The target was a DUF2200 domain-containing protein from Paracoccus. Its site was largely helical, formed by the N-terminal stretch and neighbouring parts of the fold, with hydrophobic side chains set among polar and charged ones.

Target sequence: MTRHQIFTTSFASVYPHYVAKAEKKGRSRAEVDEIILWLTGYSPEQLAARLQDRTDFETFFAQAPRMNPARSLIKGVVCGVQVEEVEDPLMREIRYLDKLIDELAKGKPTEKILRKG

The starting design, a 65-residue minibinder: MSKEEKEEIRKQLEEILDRMDDLKKRLEAAAKAEGSEKLEALFTFVEGALFFAYQRIYDMYEALQ

The two are predicted to dock like this:
């Protein structure tokens, strides 16, 4: 198994799961969007377009205007995986996003979630 | 756990990962063939759920090396 088939999953199919996870813990869709925009450099309008055109994860990250360099400061465990130990670049981007949403759901203030380089 | 037991489990995990990908493709095709807004919405939700399950199973596969 040399390539993760999950990279062809549409971002739009996963986005509602991120929102649901946050909302179950009293956080908002706007906060989820803020995390995504911080990570990718997309504008709100560009994010909306990627959700409507069902862009897959590989393309979603590849077309990002500027993946935030401060994302390398994201450390720690999400779902039993140490994020900084993930070797595959595309999987690592997915795990960064998963980690940030997990922090939101666990009550971390947004200003602490959005790392400052 | 023995090397042989690890390899047997890894093979099964790899087969499950392959079957999940195949299932995703088949459900997408079925939803399109029916032309139902409800089935397309359900497929979208299933596709997202499979994304997370795939990651958990893949993590176990990597841990058993």
């Amino acid at each position: 198994m040399t390539r993760h088939q999950i990279f062809t999953t549409s971002f739009a199919s996963v986005y509602p799961h991120y929102v649901a996870k946050a909302e179950k813990k009293g956080r908002s869709r706007a906060e989820v969007d803020e995390i995504i925009l911080w990570l990718t450099g997309y504008s709100p309008e560009q994010l909306a377009a990627r959700l409507q055109d069902r862009t897959d994860f590989e393309t979603f990250f590849a077309q990002a205007p500027r993946m935030n360099p401060a994302r390398s400061l994201i450390k720690g465990v999400v779902c039993g995986v140490q994020v900084e130990e993930v070797e595959d670049p595309l999987m690592r981007e997915i795990r960064y996003l998963d980690k940030l949403i997990d922090e939101l759901a666990k009550g971390k203030p947004t200003e602490k979630i959005l790392r400052k380089g | 756990m023995s090397k042989e037991e690890k390899e047997e489990i890894r093979k099964q995990l790899e087969e499950i990962l392959d079957r999940m990908d195949d299932l995703k493709k088949r459900l997408e095709a079925a939803a399109k063939a029916e032309g139902s807004e409800k089935l397309e919405a359900l497929f979208t939700f299933v596709e997202g759920a499979l994304f997370f399950a795939y990651q958990r199973i893949y993590d176990m596969y990597e841990a058993l090396q």

Every structure and binding outcome described here was computed, not measured.

The binder met the site mainly through its second helix, with F51 and F52 on the hydrophobic surface, while its first helix lay near the target's N-terminus. Each round began from the working design, meaning the best so far.

Round 1 tried A49→S in the second helix, where the alanine had a backbone hydrogen bond with target H17. With serine in place, the binder was predicted to bind as before. S49 only grazed that histidine, and binder L17 lost contact with target M1, apparently at little cost. The change was not kept.

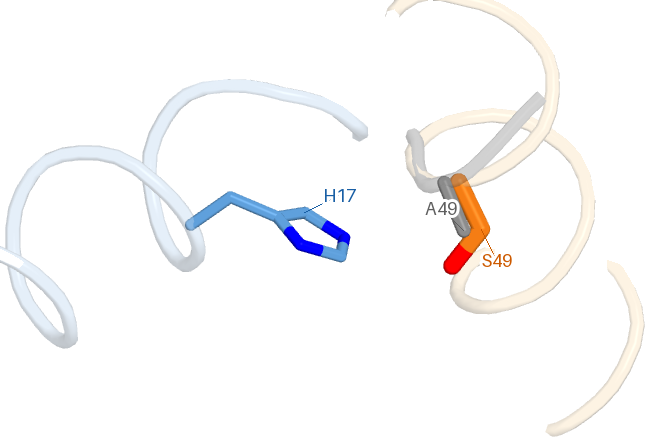
A49→S beside target H17, with the old side chain gray, the new one orange and target residues blue. Only one of the repeated predictions is pictured each time, with dashes for its possible hydrogen bonds; the discussion ignores those that don't recur across predictions.

Round 2 made Q55→M. This second-helix glutamine rested on target I6 and hydrogen-bonded to target R95 and D98. Afterwards, predicted affinity was level with the working design, which stayed. Methionine lay against target M91 and R95, so nonpolar packing may have made up for the lost hydrogen bonds.

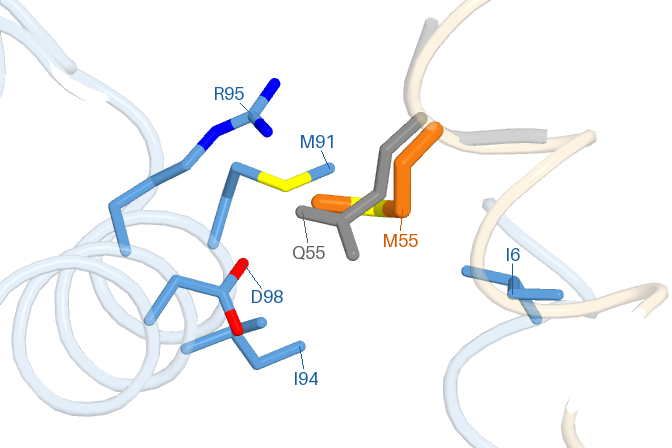
Q55→M among target I6, M91, R95 and D98.

Round 3 combined E14→K/Q55→F/R56→D/Y58→D. Besides replacing Q55, it altered first-helix E14, bonded to the backbone of target M1; Y58, resting on that methionine; and R56, touching target C79 near the like-charged target R95. Modelled recognition was poorer, and the set was dropped. The binder could not be placed reliably, so no single change could be blamed.

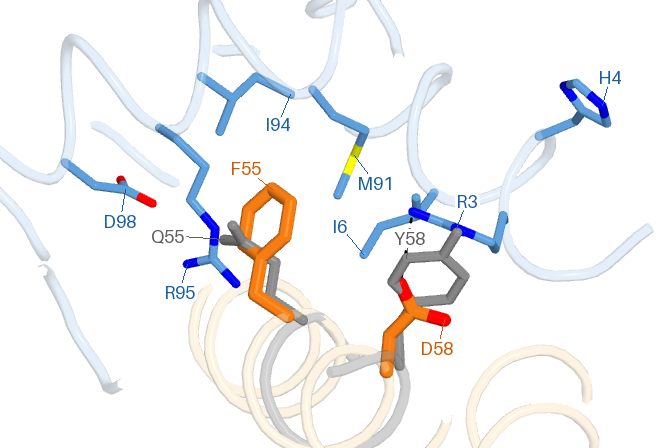
Q55→F and Y58→D with target R3, I6, M91, R95 and D98.

Round 4 tried K38→R at a second-helix position without lasting target contact. I read the prediction as a non-event for binding, and lysine stayed. Arginine kept the positive charge and likewise found no steady partner.

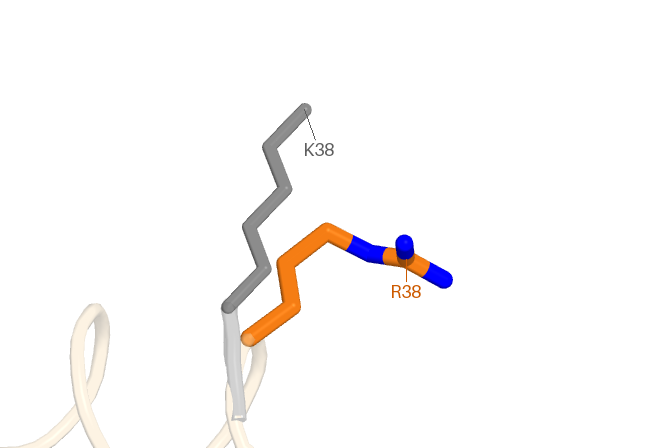
K38→R, with no target residue near enough to draw.

Round 5 made K24→L/F45→Q/F52→I/R56→Q. First-helix K24 had hydrogen-bonded to target T8, F45 lay on target H17, F52 on target V14, H17 and Y18, and R56 on target C79. Computed affinity moved downward, and nothing was kept. No dependable binding mode emerged, though removing both rings around the target histidine plausibly cost packing.

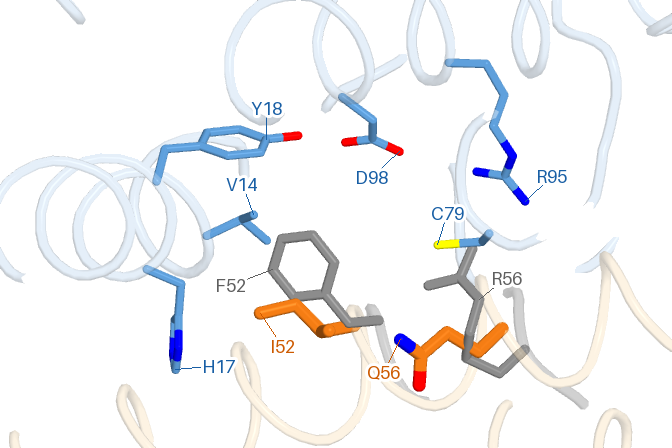
F52→I and R56→Q with target V14, H17, Y18, C79 and R95.

Round 6 returned to the alanine beside target H17 with A49→Y. With tyrosine swapped in, the binder was expected to bind just like the working design, so alanine remained. The new ring leaned on the histidine and binder E47 gained a hydrogen bond to target S13, but binder F45 lost its packing on the histidine. One ring seemed simply to have taken over from another.

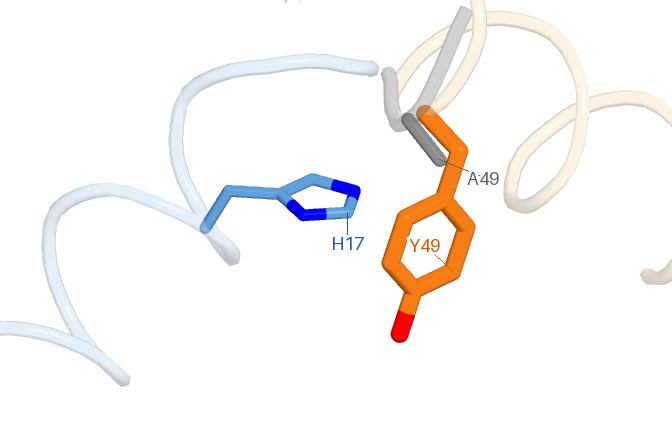
A49→Y beside target H17.

Round 7 tried Y61→Q near the end of the second helix, where tyrosine rested on target M1. With this change, the binder was predicted to bind far more tightly, and it became the working design. Glutamine touched the same methionine, so the contacts did not explain the gain. A smaller, flexible polar side chain may have suited the target's N-terminus better.

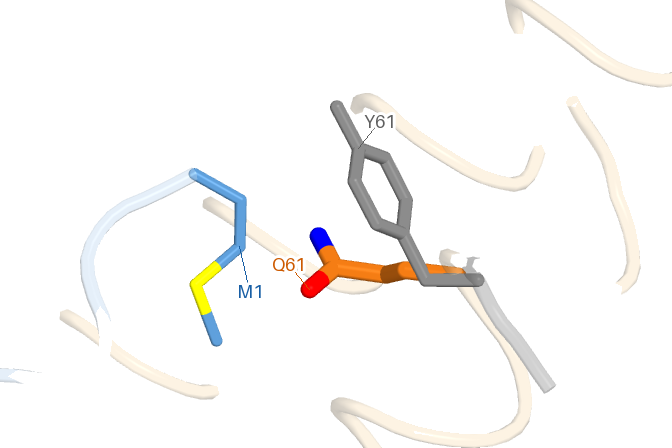
Y61→Q beside target M1.

Round 8 made E47→K/Q55→R/Y58→F/D59→N, all in the second helix. E47 had contacted target T9, S10 and S13 and formed a salt bridge with target R54. Q55 bonded to target R95 and D98, Y58 covered target M1, R3 and I6, and D59 paired with target R95. The variant showed a large loss in predicted affinity and was discarded. Its placement was uncertain, but removing acids and adding positive charges opposite the target's arginines probably hurt.

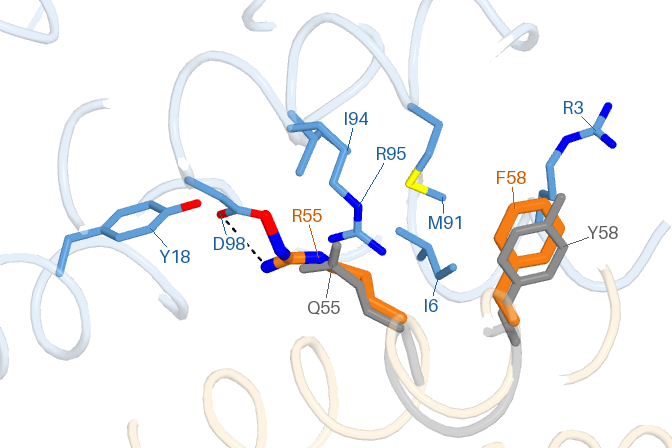
Q55→R and Y58→F with target R3, I6, R95 and D98.

Round 9 tried F45→D/E47→K/F51→M/F52→W. F45 and F52 had flanked target H17, E47 paired with target R54, and F51 sat among target I6, T9, V14, F57 and I94. Predicted recognition was far poorer, and the working design stood. There was no trustworthy complex to inspect; reshaping the aromatic centre while reversing a charge may have been too much.

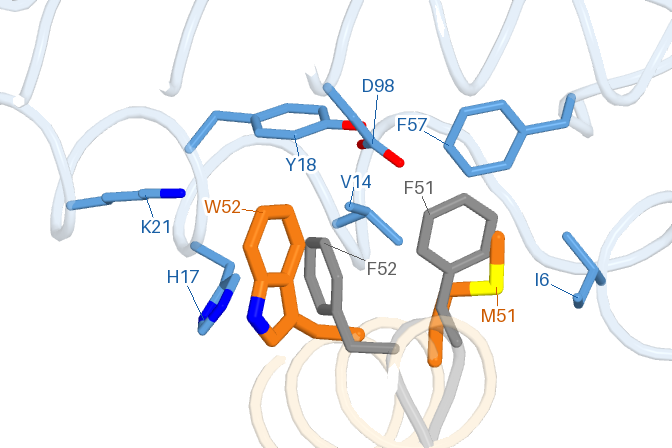
F51→M and F52→W with target I6, V14, H17, Y18 and F57.

Round 10 made T44→E, at a second-helix threonine touching target S13. As I saw it, this made no real difference to modelled binding, and it was not carried forward. Glutamate kept that contact and added a salt bridge to target R54, while binder E47 lost a hydrogen bond to target S10. With E47 already paired to that arginine, another acid perhaps had little to add.

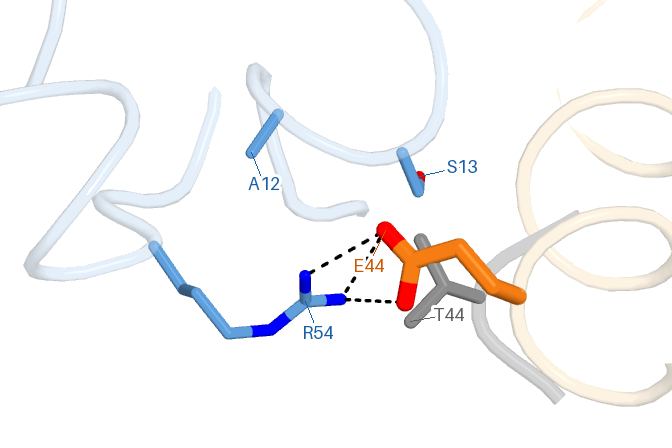
T44→E with target A12, S13 and R54.

Round 11 tested Y58→F alone, removing the hydroxyl from the ring that lay on target M1, R3 and I6. Computed affinity scarcely moved, and tyrosine stayed. Phenylalanine held on to target R3 and I6 but left the methionine, suggesting that the hydroxyl contributed little.

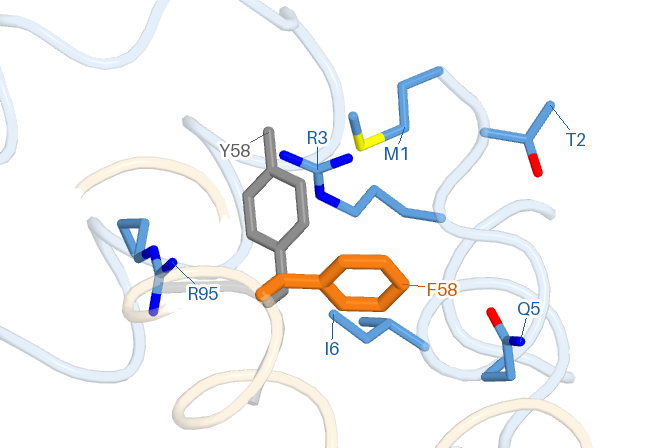
Y58→F with target M1, T2, R3 and I6.

Round 12 combined L17→A/T44→S/Y54→W/Y58→F. First-helix L17 had only brushed target Q5. On the second helix, T44 touched target S13, Y54 lay on target Q5 and I6, and Y58 on target M1, R3 and I6. The result was a stronger predicted binder, and all four changes entered the working design.

A17, W54 and F58 now all met target T2, and F58 also reached target M91. Binder E14 gained hydrogen bonds to target M1 and T2. S44 bonded to target S13 and R54, although binder E47 lost its bonds to target S10. A smaller residue on one helix and a broader ring on the other may have seated the target's N-terminus more snugly, but no change could be credited individually.

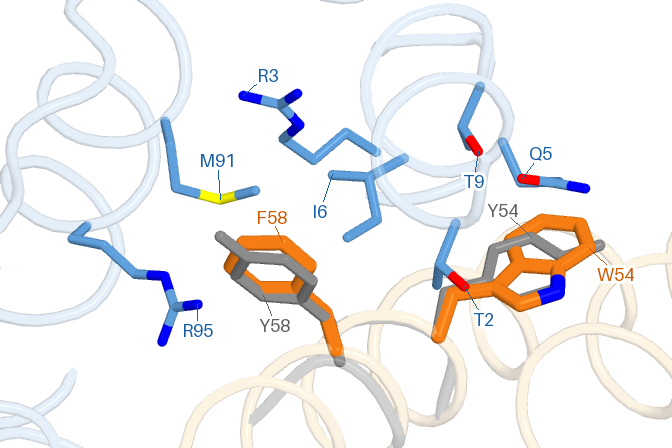
Y58→F and Y54→W with target T2, R3, Q5, I6 and M91.

Round 13 made F45→Q/G48→H/Q55→Y/R56→L. F45 had rested on target H17, G48 skimmed target S13, V14 and H17, Q55 bonded to target R95 and D98, and R56 touched target C79. So altered, the binder was predicted to bind far more loosely, and the set was rejected. It settled into no clear orientation. Histidine may have crowded the close approach that glycine allowed, though the other changes could equally have mattered.

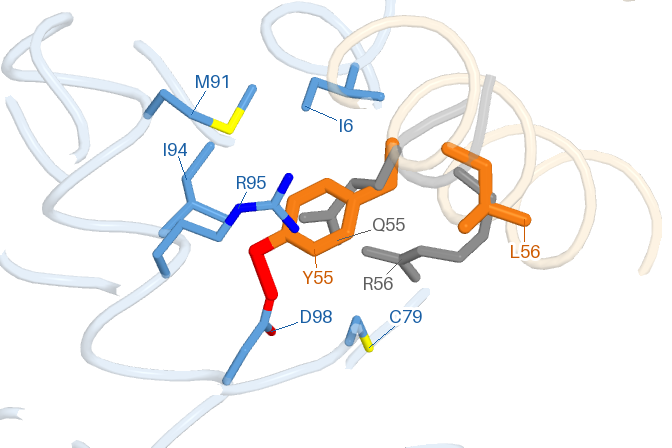
Q55→Y and R56→L with target I6, C79, R95 and D98.

Round 14 tried A17→Y/D21→L/E47→T/F51→V. On the first helix, A17 had touched target T2 and D21 target Q5; on the second, E47 paired with target R54 and F51 covered the hydrophobic patch. Predicted affinity fell far below that of the working design, which was retained. The docking was unreliable, but short, branched threonine and valine probably lacked the reach of the residues they replaced.

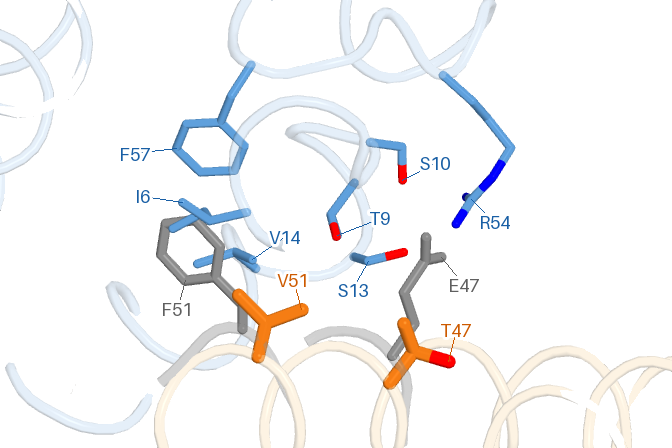
F51→V and E47→T with target I6, T9, V14, R54 and F57.

Round 15 made E47→D. The glutamate had lain across target T9 and S13, hydrogen-bonding to the serine and pairing with target R54. Modelled recognition was poorer, so glutamate stayed. Aspartate kept the serine contacts but lost the threonine and the salt bridge. It carried the same charge on a chain one methylene shorter, which pointed to reach as the problem.

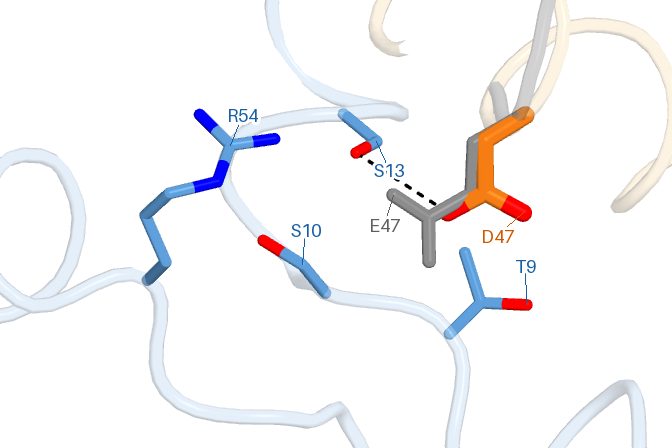
E47→D with target T9, S10, S13 and R54.

Round 16 combined F45→L/F51→I/W54→V/D59→V. F45 had lain on target H17, F51 on the hydrophobic patch and W54 on target T2, Q5 and I6, while D59 touched target V81 and paired with target R95. To my eye this was a large predicted loss for binding, and nothing was kept. No convincing arrangement was found. The replacements were all hydrophobic, hinting that greasiness could not stand in for broad rings and a charge pair.

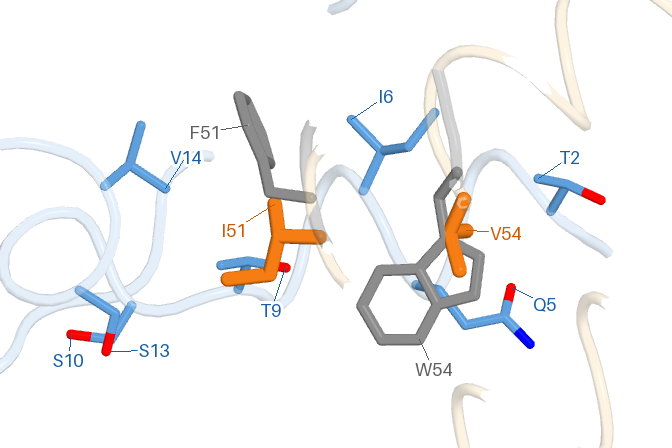
F51→I and W54→V, overlaid on the earlier design's pose, with target T2, Q5, I6, T9 and V14.

Round 17 tried D21→F/E47→V/F51→Y/D59→H. D21 had touched target Q5, E47 and D59 paired with target R54 and R95 respectively, and F51 reached across the patch to target I94. Computed affinity moved sharply downward, and the variant was set aside. Both salt bridges vanished, Y51 no longer met target I94, and binder E14 let go of the target's N-terminal backbone. New contacts, including F21 with target M1, H59 with target G80 and binder K24 with target T8 and T9, apparently could not compensate.

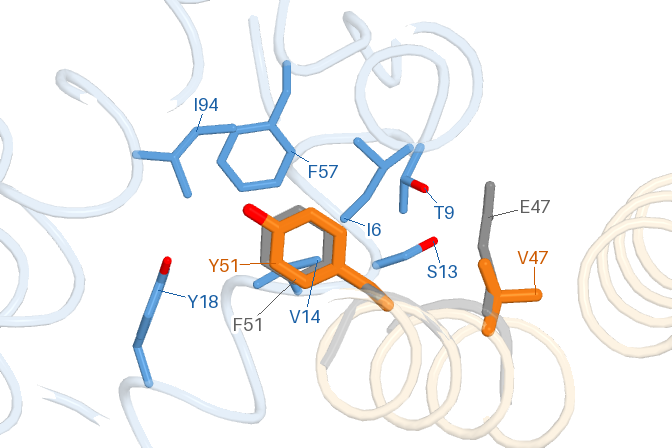
F51→Y and E47→V with target I6, T9, S13, V14, F57 and I94.

Round 18 made K11→E at a first-helix lysine with no persistent target partner. The binder ended up predicted to bind much like the working design, and the change was not kept. Glutamate made no steady contact either, presumably why the charge reversal was tolerated.

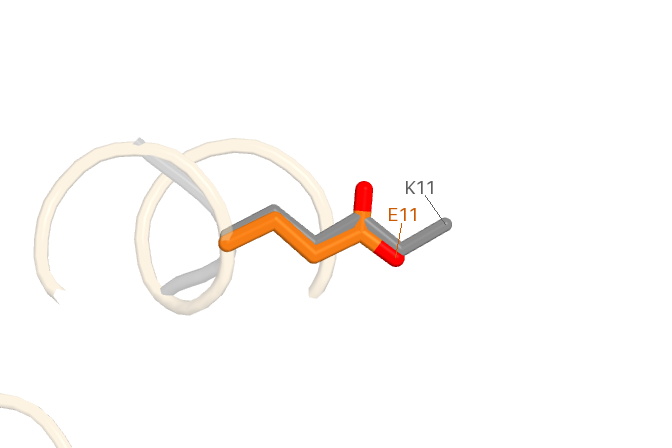
K11→E, with no target residue near enough to draw.

The best design overall came from round 12 and carried L17→A/T44→S/Y54→W/Y58→F/Y61→Q. It was predicted to bind far better than the start, with a confidently modelled interface.

Final sequence: MSKEEKEEIRKQLEEIADRMDDLKKRLEAAAKAEGSEKLEALFSFVEGALFFAWQRIFDMQEALQ

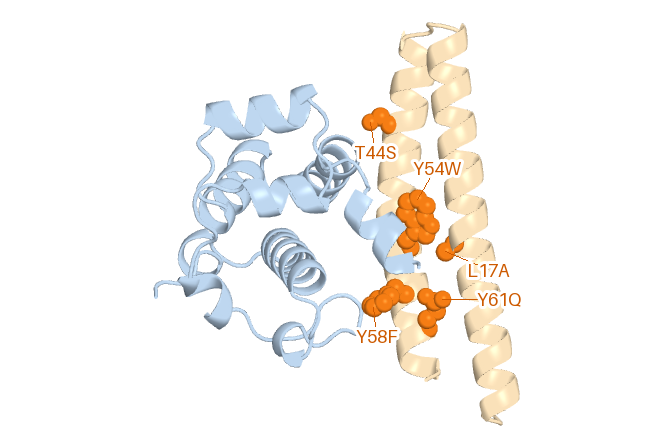
The final complex, with the target pale blue, the binder pale orange and side chains that differ from the start as orange spheres.

For this target, the predictions favored a helix with an aromatic centre: F51 on the patch around target I6, V14, F57 and I94, and F45 and F52 around target H17, with little G48 between them. They favored acids on either side, a full-length glutamate at binder position 47 for target R54 and D59 for target R95. Binder position 55 accepted glutamine or methionine, and positions 44 and 49 tolerated some variety. At the target's N-terminus, the preferred arrangement was glutamine rather than tyrosine at binder position 61, with small A17, aromatic W54 and F58, and hydrogen-bonding E14 gathered around target T2.

The predictions argued against shortening binder E47. They also disfavored sets that stripped the central rings, removed the flanking acids or added positive charge opposite the target's arginines, although those changes were only tried in groups and their separate costs remained unknown.